Changing a minibinder against a Bacteroidales co-chaperone DjlA N-terminal domain-containing protein

Target sequence: MIQFTTYEKYAIVSVLTQIMNADGIVDPKEEEFMDNFFAEQDIKIADLENCRSMDELISQQIVMQMSVEKLKYVHSLFLSMAEVDGYLHPKEQAIINRLIKMAKMTKGISPYYSL

Starting binder: PPRLTLAEIARRRDRVLADFGRNFQEIRAEAERTGDGEEEARSFAELLSRSKQRLALLREAEEEARRQ

Here is the predicted structure of the unmutated complex.
């Protein structure tokens, strides 16, 4: 299992929340997905204020700074949450695609290279 | 003093985020060399707080610029 640092966990939760809120409508299946991730990563109620208070752009920057191995994992995680109701909504896809493209640029990787 | 344009605000925002990324990597690299996890945590908290404040000021400037 990939091990995330405390600040990486906060950033991942923040980005998942940004994706979930992209169209202004929160699907209960997305909330359930988030709860399962909290349980898997041992994210406690005390941690949620830190997740909520993290600046959206800073959380994205932390994700972009992750290793390629971690980026592959979170890219799949973000897509799984966005597709939880059976469709990948365009606004959610756009957020994910932009973030991953920027992460590739930060690492000097072609924007067309598949992670 | 001249007001910031939306273009200037965007450039300043990019600089704040670039500085954050650079400092974030430097803190992790230093912690790897020293093994000092308490210093790493303190440095990250300071960097996060400072960066959030800079972005908040730019958000206020952006809201003001868009009202005009």
């Amino acid at each position: 299992m990939i091990q995330f640092t405390t600040y990486e966990k906060y950033a991942i939760v923040s980005v998942l929340t940004q994706i979930m809120n992209a169209d202004g409508i929160v699907d209960p299946k997305e909330e359930e997905f988030m709860d399962n991730f909290f349980a898997e990563q041992d994210i406690k109620i005390a941690d949620l204020e830190n997740c909520r208070s993290m600046d959206e752009l800073i959380s994205q920057q932390i994700v972009m700074q992750m290793s390629v191995e971690k980026l592959k994992y979170v890219h799949s995680l973000f897509l799984s949450m966005a597709e939880v109701d059976g469709y990948l909504h365009p606004k959610e896809q756009a957020i994910i695609n932009r973030l991953i493209k920027m992460a590739k640029m930060t690492k000097g990787i072609s924007p067309y290279y598949s992670l | 003093p001249p007001r910031l344009t939306l273009a200037e605000i965007a450039r300043r925002r990019d600089r704040v985020l670039a500085d954050f990324g650079r400092n974030f990597q430097e803190i992790r690299a230093e912690a790897e060399r020293t093994g000092d996890g308490e210093e790493e945590a303190r440095s990250f908290a300071e960097l996060l707080s400072r960066s959030k404040q800079r972005l908040a000021l730019l958000r206020e400037a952006e809201e003001e610029a868009r009202r005009q």

Every structure and every effect on binding here is a computational prediction, not a measurement.

1. The change is R to Q at position 28, in the binder's first helix. R28 forms a salt bridge with target E8 but also lies near the positively charged target K70. This is predicted to be beneficial, and the variant becomes the reference. Q28 only grazes target T5 and E8. Binder L17 and F24 gain contacts with target I58 and Y7 respectively, and the binder's G21 backbone gains a hydrogen bond to target Q65, while binder Q25 loses its bond to that residue's backbone. Less repulsion and better packing may outweigh the lost salt bridge.

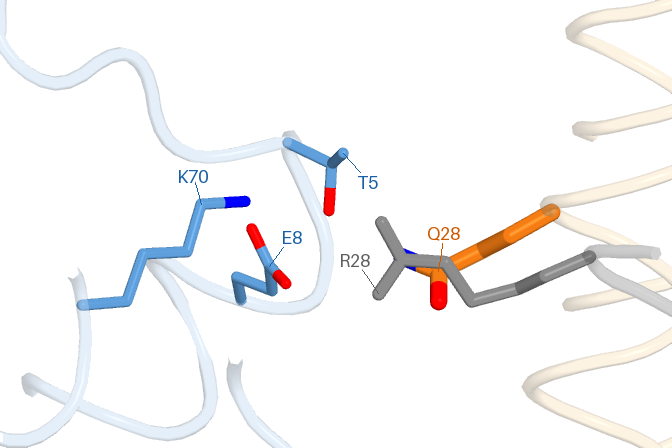
R to Q at position 28, with the old side chain gray, the new one orange and target T5, E8 and K70 blue. The close-ups each come from a single predicted structure, whose polar contacts are dashed; the discussion ignores those that don't recur across predictions.

2. This variant combines R to E at position 13 and L to I at position 17, both in helix 1. Both old residues rest on target L57, and L17 also touches target I58. Predicted binding is reduced. Both replacements still meet L57, but I17 trades I58 for target Q61. Either the altered shape or the charge reversal could be responsible.

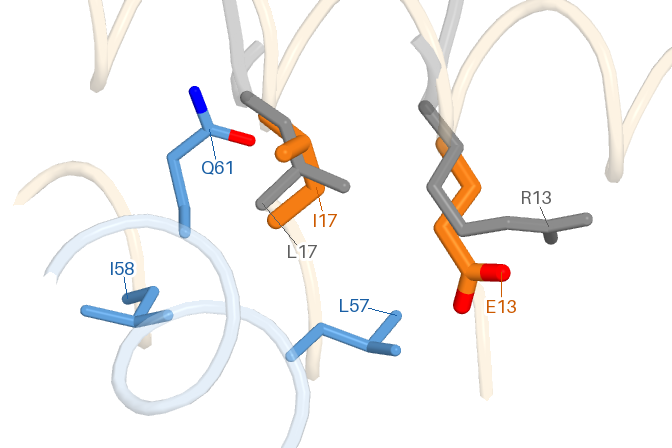
R to E at position 13 and L to I at position 17, with target L57, I58 and Q61.

3. The changes are Q to D at position 25 in helix 1 and A to N at position 45 in helix 2. Q25 just brushes target Q65, as A45 does target Y7. Predicted binding is improved, so both changes join Q28 in the reference. D25 hydrogen bonds to Q65, binder Q28 gains a hydrogen bond to target T5, and N45 has no lasting contact. The new polar bonds plausibly help, though neither change is tested alone.

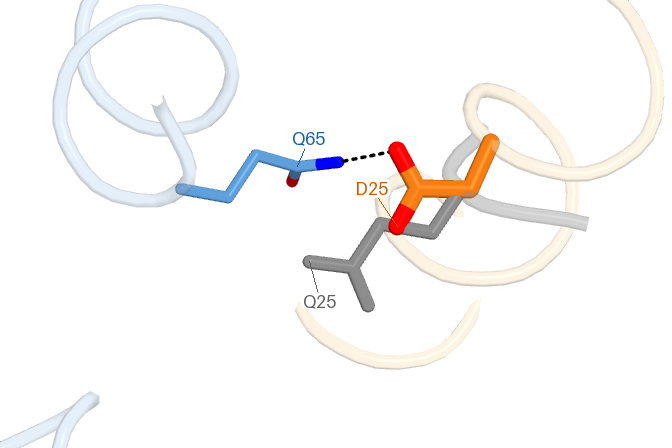
Q to D at position 25, with target Q65.

4. G to L at position 21 replaces a helix 1 glycine whose backbone hydrogen bonds to target Q65. The change is predicted to be strongly deleterious. The complex can no longer be modelled reliably, perhaps because a bulky side chain crowds the spot where the helix approaches the target.

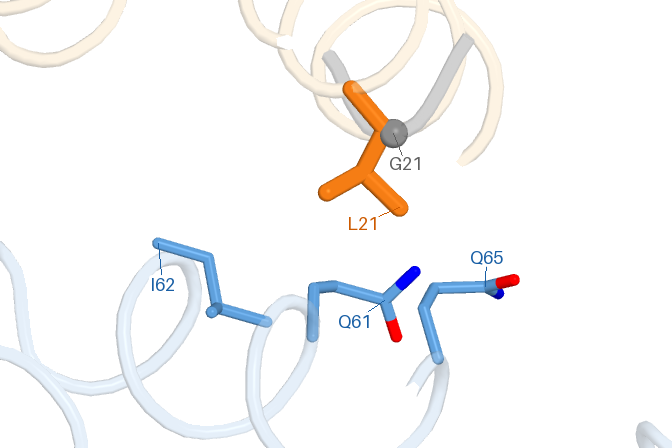
G to L at position 21, with target Q61, I62 and Q65.

5. In helix 2, E to R at position 40 accompanies L to P at position 55. Binder E40 lies against target Y7, and binder L55 against target I58. Predicted binding is greatly reduced, and the binder's placement becomes uncertain. Proline may distort the helix, but its effect cannot be separated from the charge reversal.

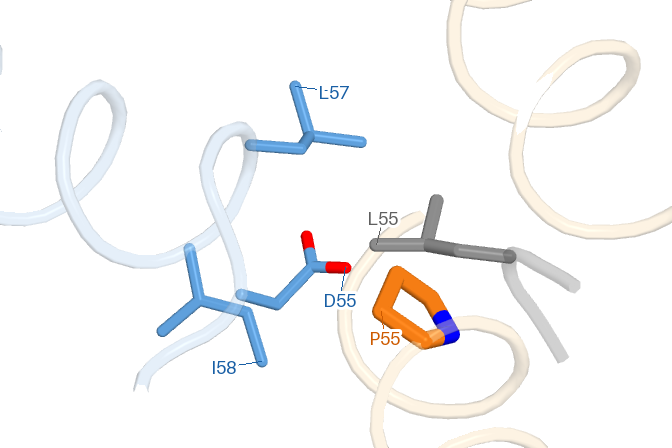
L to P at binder position 55, with target D55, L57 and I58.

6. R to H at position 59 replaces the helix 2 arginine that forms a salt bridge with target D55. This is predicted to be deleterious. H59 makes no consistent contact. Histidine is shorter and mostly uncharged at neutral pH, so it probably offers less attraction to the aspartate.

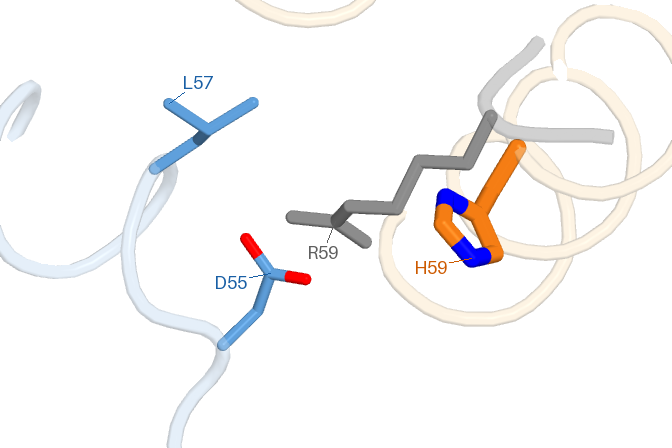
R to H at position 59, with target D55 and L57.

7. The change is F to D at position 20, where the helix 1 ring covers target I58 and I62. Predicted binding falls sharply, and no dependable bound arrangement emerges. A small, charged side chain is likely a poor partner for two isoleucines, since burying it means shedding water with little compensation.

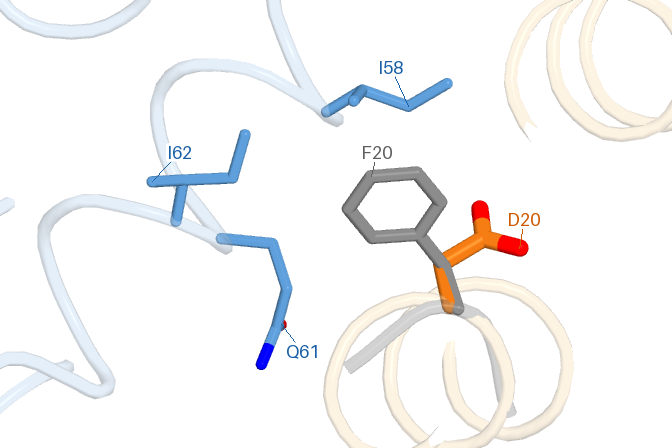
F to D at position 20, overlaid on the reference pose, with target I58, Q61 and I62.

8. G to P at position 21 again alters the glycine whose backbone bonds to target Q65. It is predicted to be highly deleterious, leaving the binding geometry unresolved. Proline lacks a backbone amide hydrogen and may kink helix 1 right at the interface.

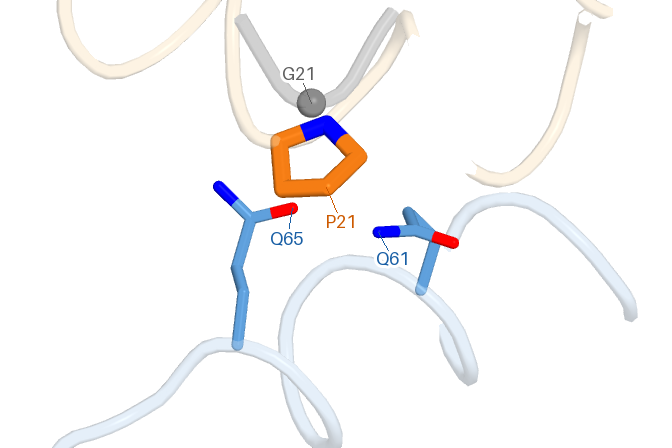
G to P at position 21, overlaid on the reference pose, with target Q61 and Q65.

9. K to Y at position 52 replaces a helix 2 lysine that hydrogen bonds to the backbone of target S53. Predicted binding is greatly reduced. Y52 instead bonds to the backbone of target D55 and leans on D55 and I58, while binder L17 loses target Q61. The new contacts apparently cannot substitute for lysine's flexible reach and its charge near an acidic residue.

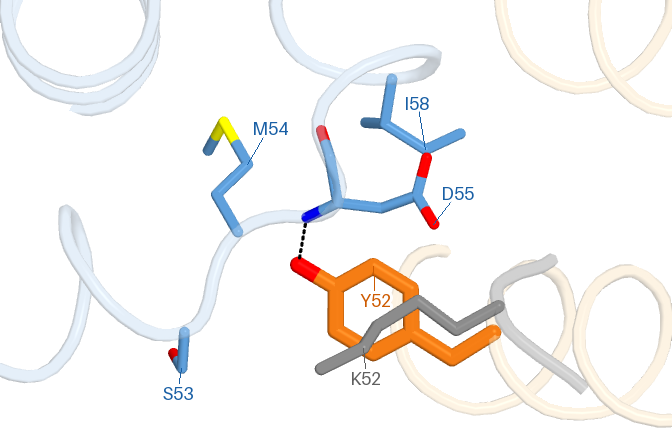
K to Y at position 52, with target S53, M54, D55 and I58.

10. This variant pairs G to T at position 21 with F to G at position 44. The G21 backbone bonds to target Q65, and F44, in helix 2, sits against target Y7 and M54. The pair is predicted to be deleterious. T21 hydrogen bonds to target Q61 and touches Q65, while G44 hardly reaches Y7. Helix 2 gains other contacts with target Y7, M54 and D55, but binder L17 loses target I58 and Q61, and binder F24 loses target I62. The interface seems to shift, and either change could carry the cost.

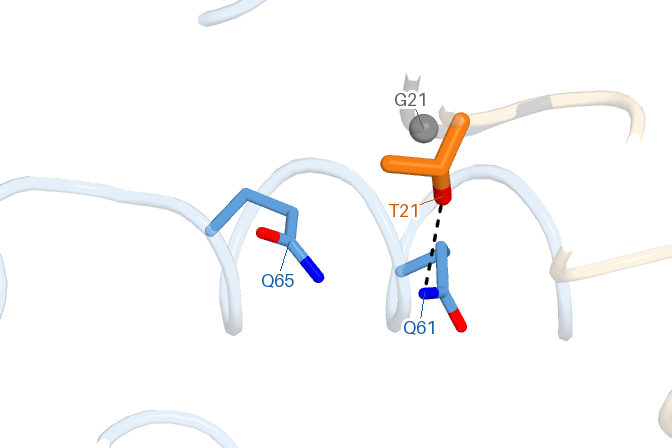
G to T at position 21, with target Q61 and Q65.

11. The changes are L to Y at position 17 and D to N at position 25. In the reference, L17 nestles among target L57, I58 and Q61, and D25 hydrogen bonds to target Q65. A large drop in predicted binding follows, with no trustworthy docking of the binder. Tyrosine may be too large, or neutral asparagine may be a weaker partner for Q65.

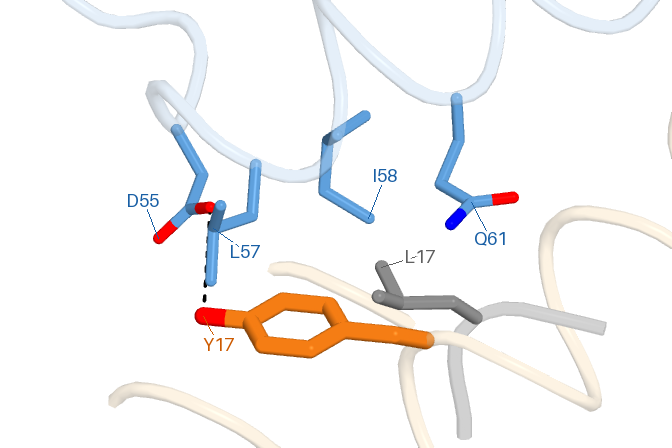
L to Y at position 17, with target D55, L57, I58 and Q61.

12. Here F to V at position 24 comes with Q to R at position 28, both in helix 1. F24 contacts target Y7 and I62, while Q28 touches and hydrogen bonds to target T5. Together they are predicted to be strongly deleterious. R28 regains its salt bridge with target E8, but V24 merely skims target Q65, and binder L17 loses target I58 and Q61. Losing the ring and undoing the first variant probably both contribute.

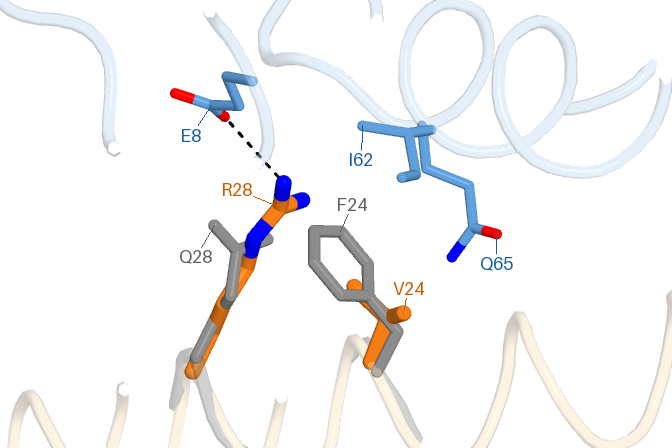
F to V at position 24 and Q to R at position 28, with the old binder overlaid on the new pose beside target E8, I62 and Q65.

13. L to H at position 17 is combined with F to V at position 44. L17 contacts target L57, I58 and Q61, and F44 contacts target Y7 and M54. Predicted binding is much reduced, and the binder has no well-defined position. Both changes plausibly weaken hydrophobic packing, one through polarity and the other through smaller size.

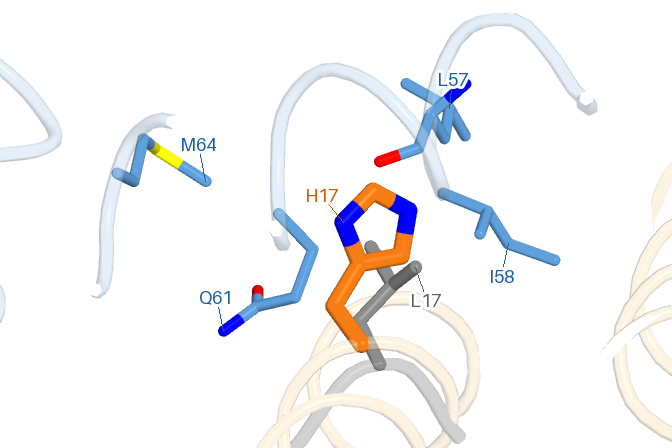
L to H at position 17, overlaid on the reference pose, with target L57, I58, Q61 and M64.

14. R to K at position 59 swaps the salt bridge partner of target D55. This is predicted to be about neutral, and the reference keeps R59. K59 holds no persistent contact, so the bridge itself seems dispensable. Set beside the histidine variant, this suggests that a nearby positive charge is enough.

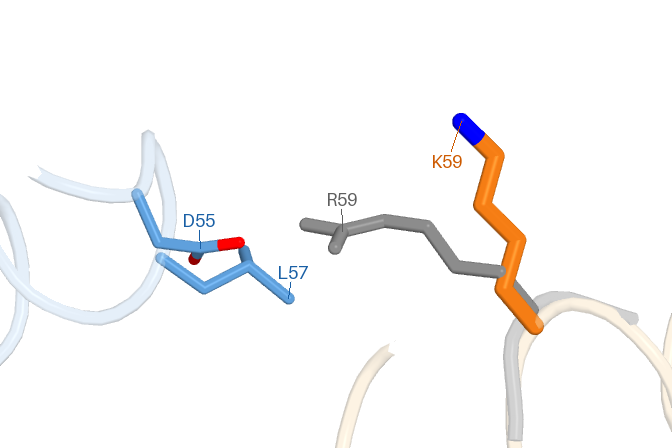
R to K at position 59, with target D55 and L57.

15. The changes are K to M at position 52 and R to K at position 59, whose old residues bond to the target's S53 backbone and D55 side chain respectively. Predicted binding is reduced. M52 rests on D55, K59 has no stable partner, and binder L17 loses target Q61. Since K59 alone is about neutral, the likely cause is methionine, which lacks lysine's charge and hydrogen bond donor.

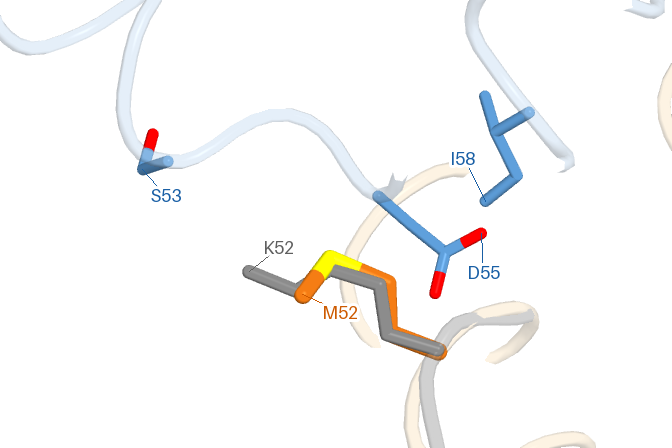
K to M at position 52, with target S53, D55 and I58.

16. F to H at position 24 changes the ring that meets target Y7 and I62. The effect is predicted to be strongly deleterious. H24 makes only glancing contact with target Q65, and binder Q28 loses its hydrogen bond to target T5. A smaller, polar ring appears unable to hold this hydrophobic patch.

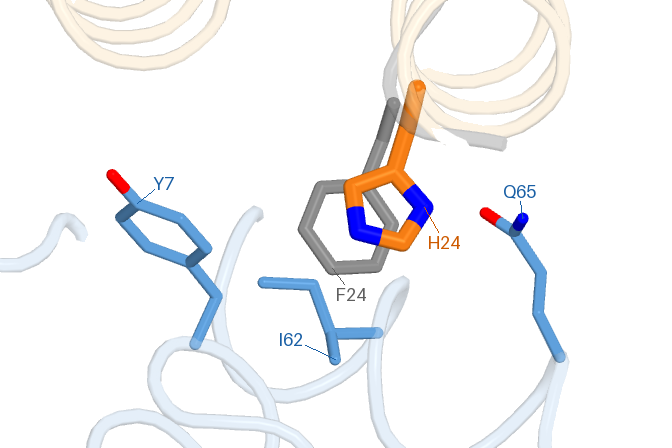
F to H at position 24, with target Y7, I62 and Q65.

17. L to R at position 55 replaces a helix 2 leucine lying against target I58. Predicted binding is greatly reduced, with no reliable model of the complex. A long, charged side chain probably suits this nonpolar surface poorly.

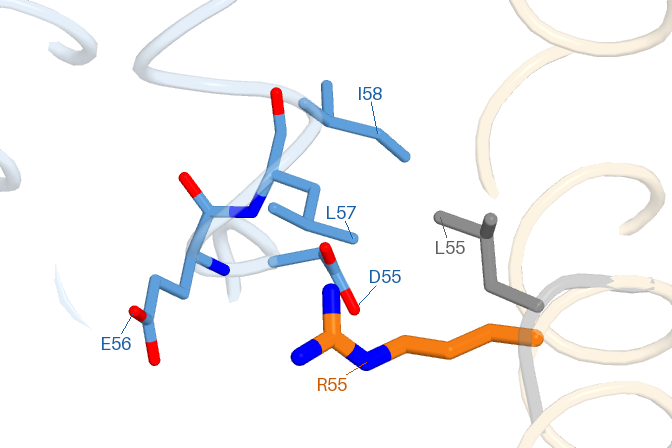
L to R at binder position 55, overlaid on the reference pose, with target D55, E56, L57 and I58.

The best design overall is variant 3, with predicted binding much improved over the start. It carries R to Q at position 28, Q to D at position 25 and A to N at position 45.

Final binder: PPRLTLAEIARRRDRVLADFGRNFDEIQAEAERTGDGEEEARSFNELLSRSKQRLALLREAEEEARRQ

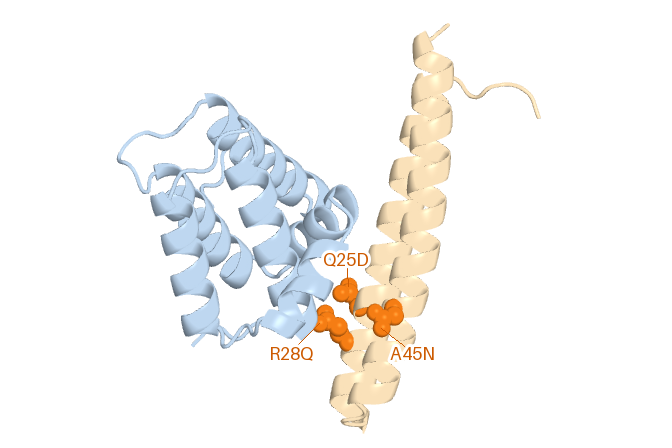
The final complex, with the target pale blue, the binder pale orange and side chains that differ from the start as orange spheres.

The predictions favor a hydrophobic binder face covering target Y7, M54, L57, I58 and I62, supplied by L17, F20 and F24 in helix 1 and F44, L48 and L55 in helix 2. Single changes argue against polar or charged residues at binder positions 20, 24 and 55. Support for L17 and F44 comes only from paired changes, and L48 is untested.

Around that face, they favor glycine at binder position 21, neutral glutamine at 28 near target T5 and, less certainly, aspartate at 25 facing target Q65. They also prefer lysine at 52 to reach the backbone of target S53, and arginine or lysine at 59 near target D55. They disfavor proline in either helix, bulk at 21, arginine at 28 beside target K70, and giving up the positive charge at 52 or 59.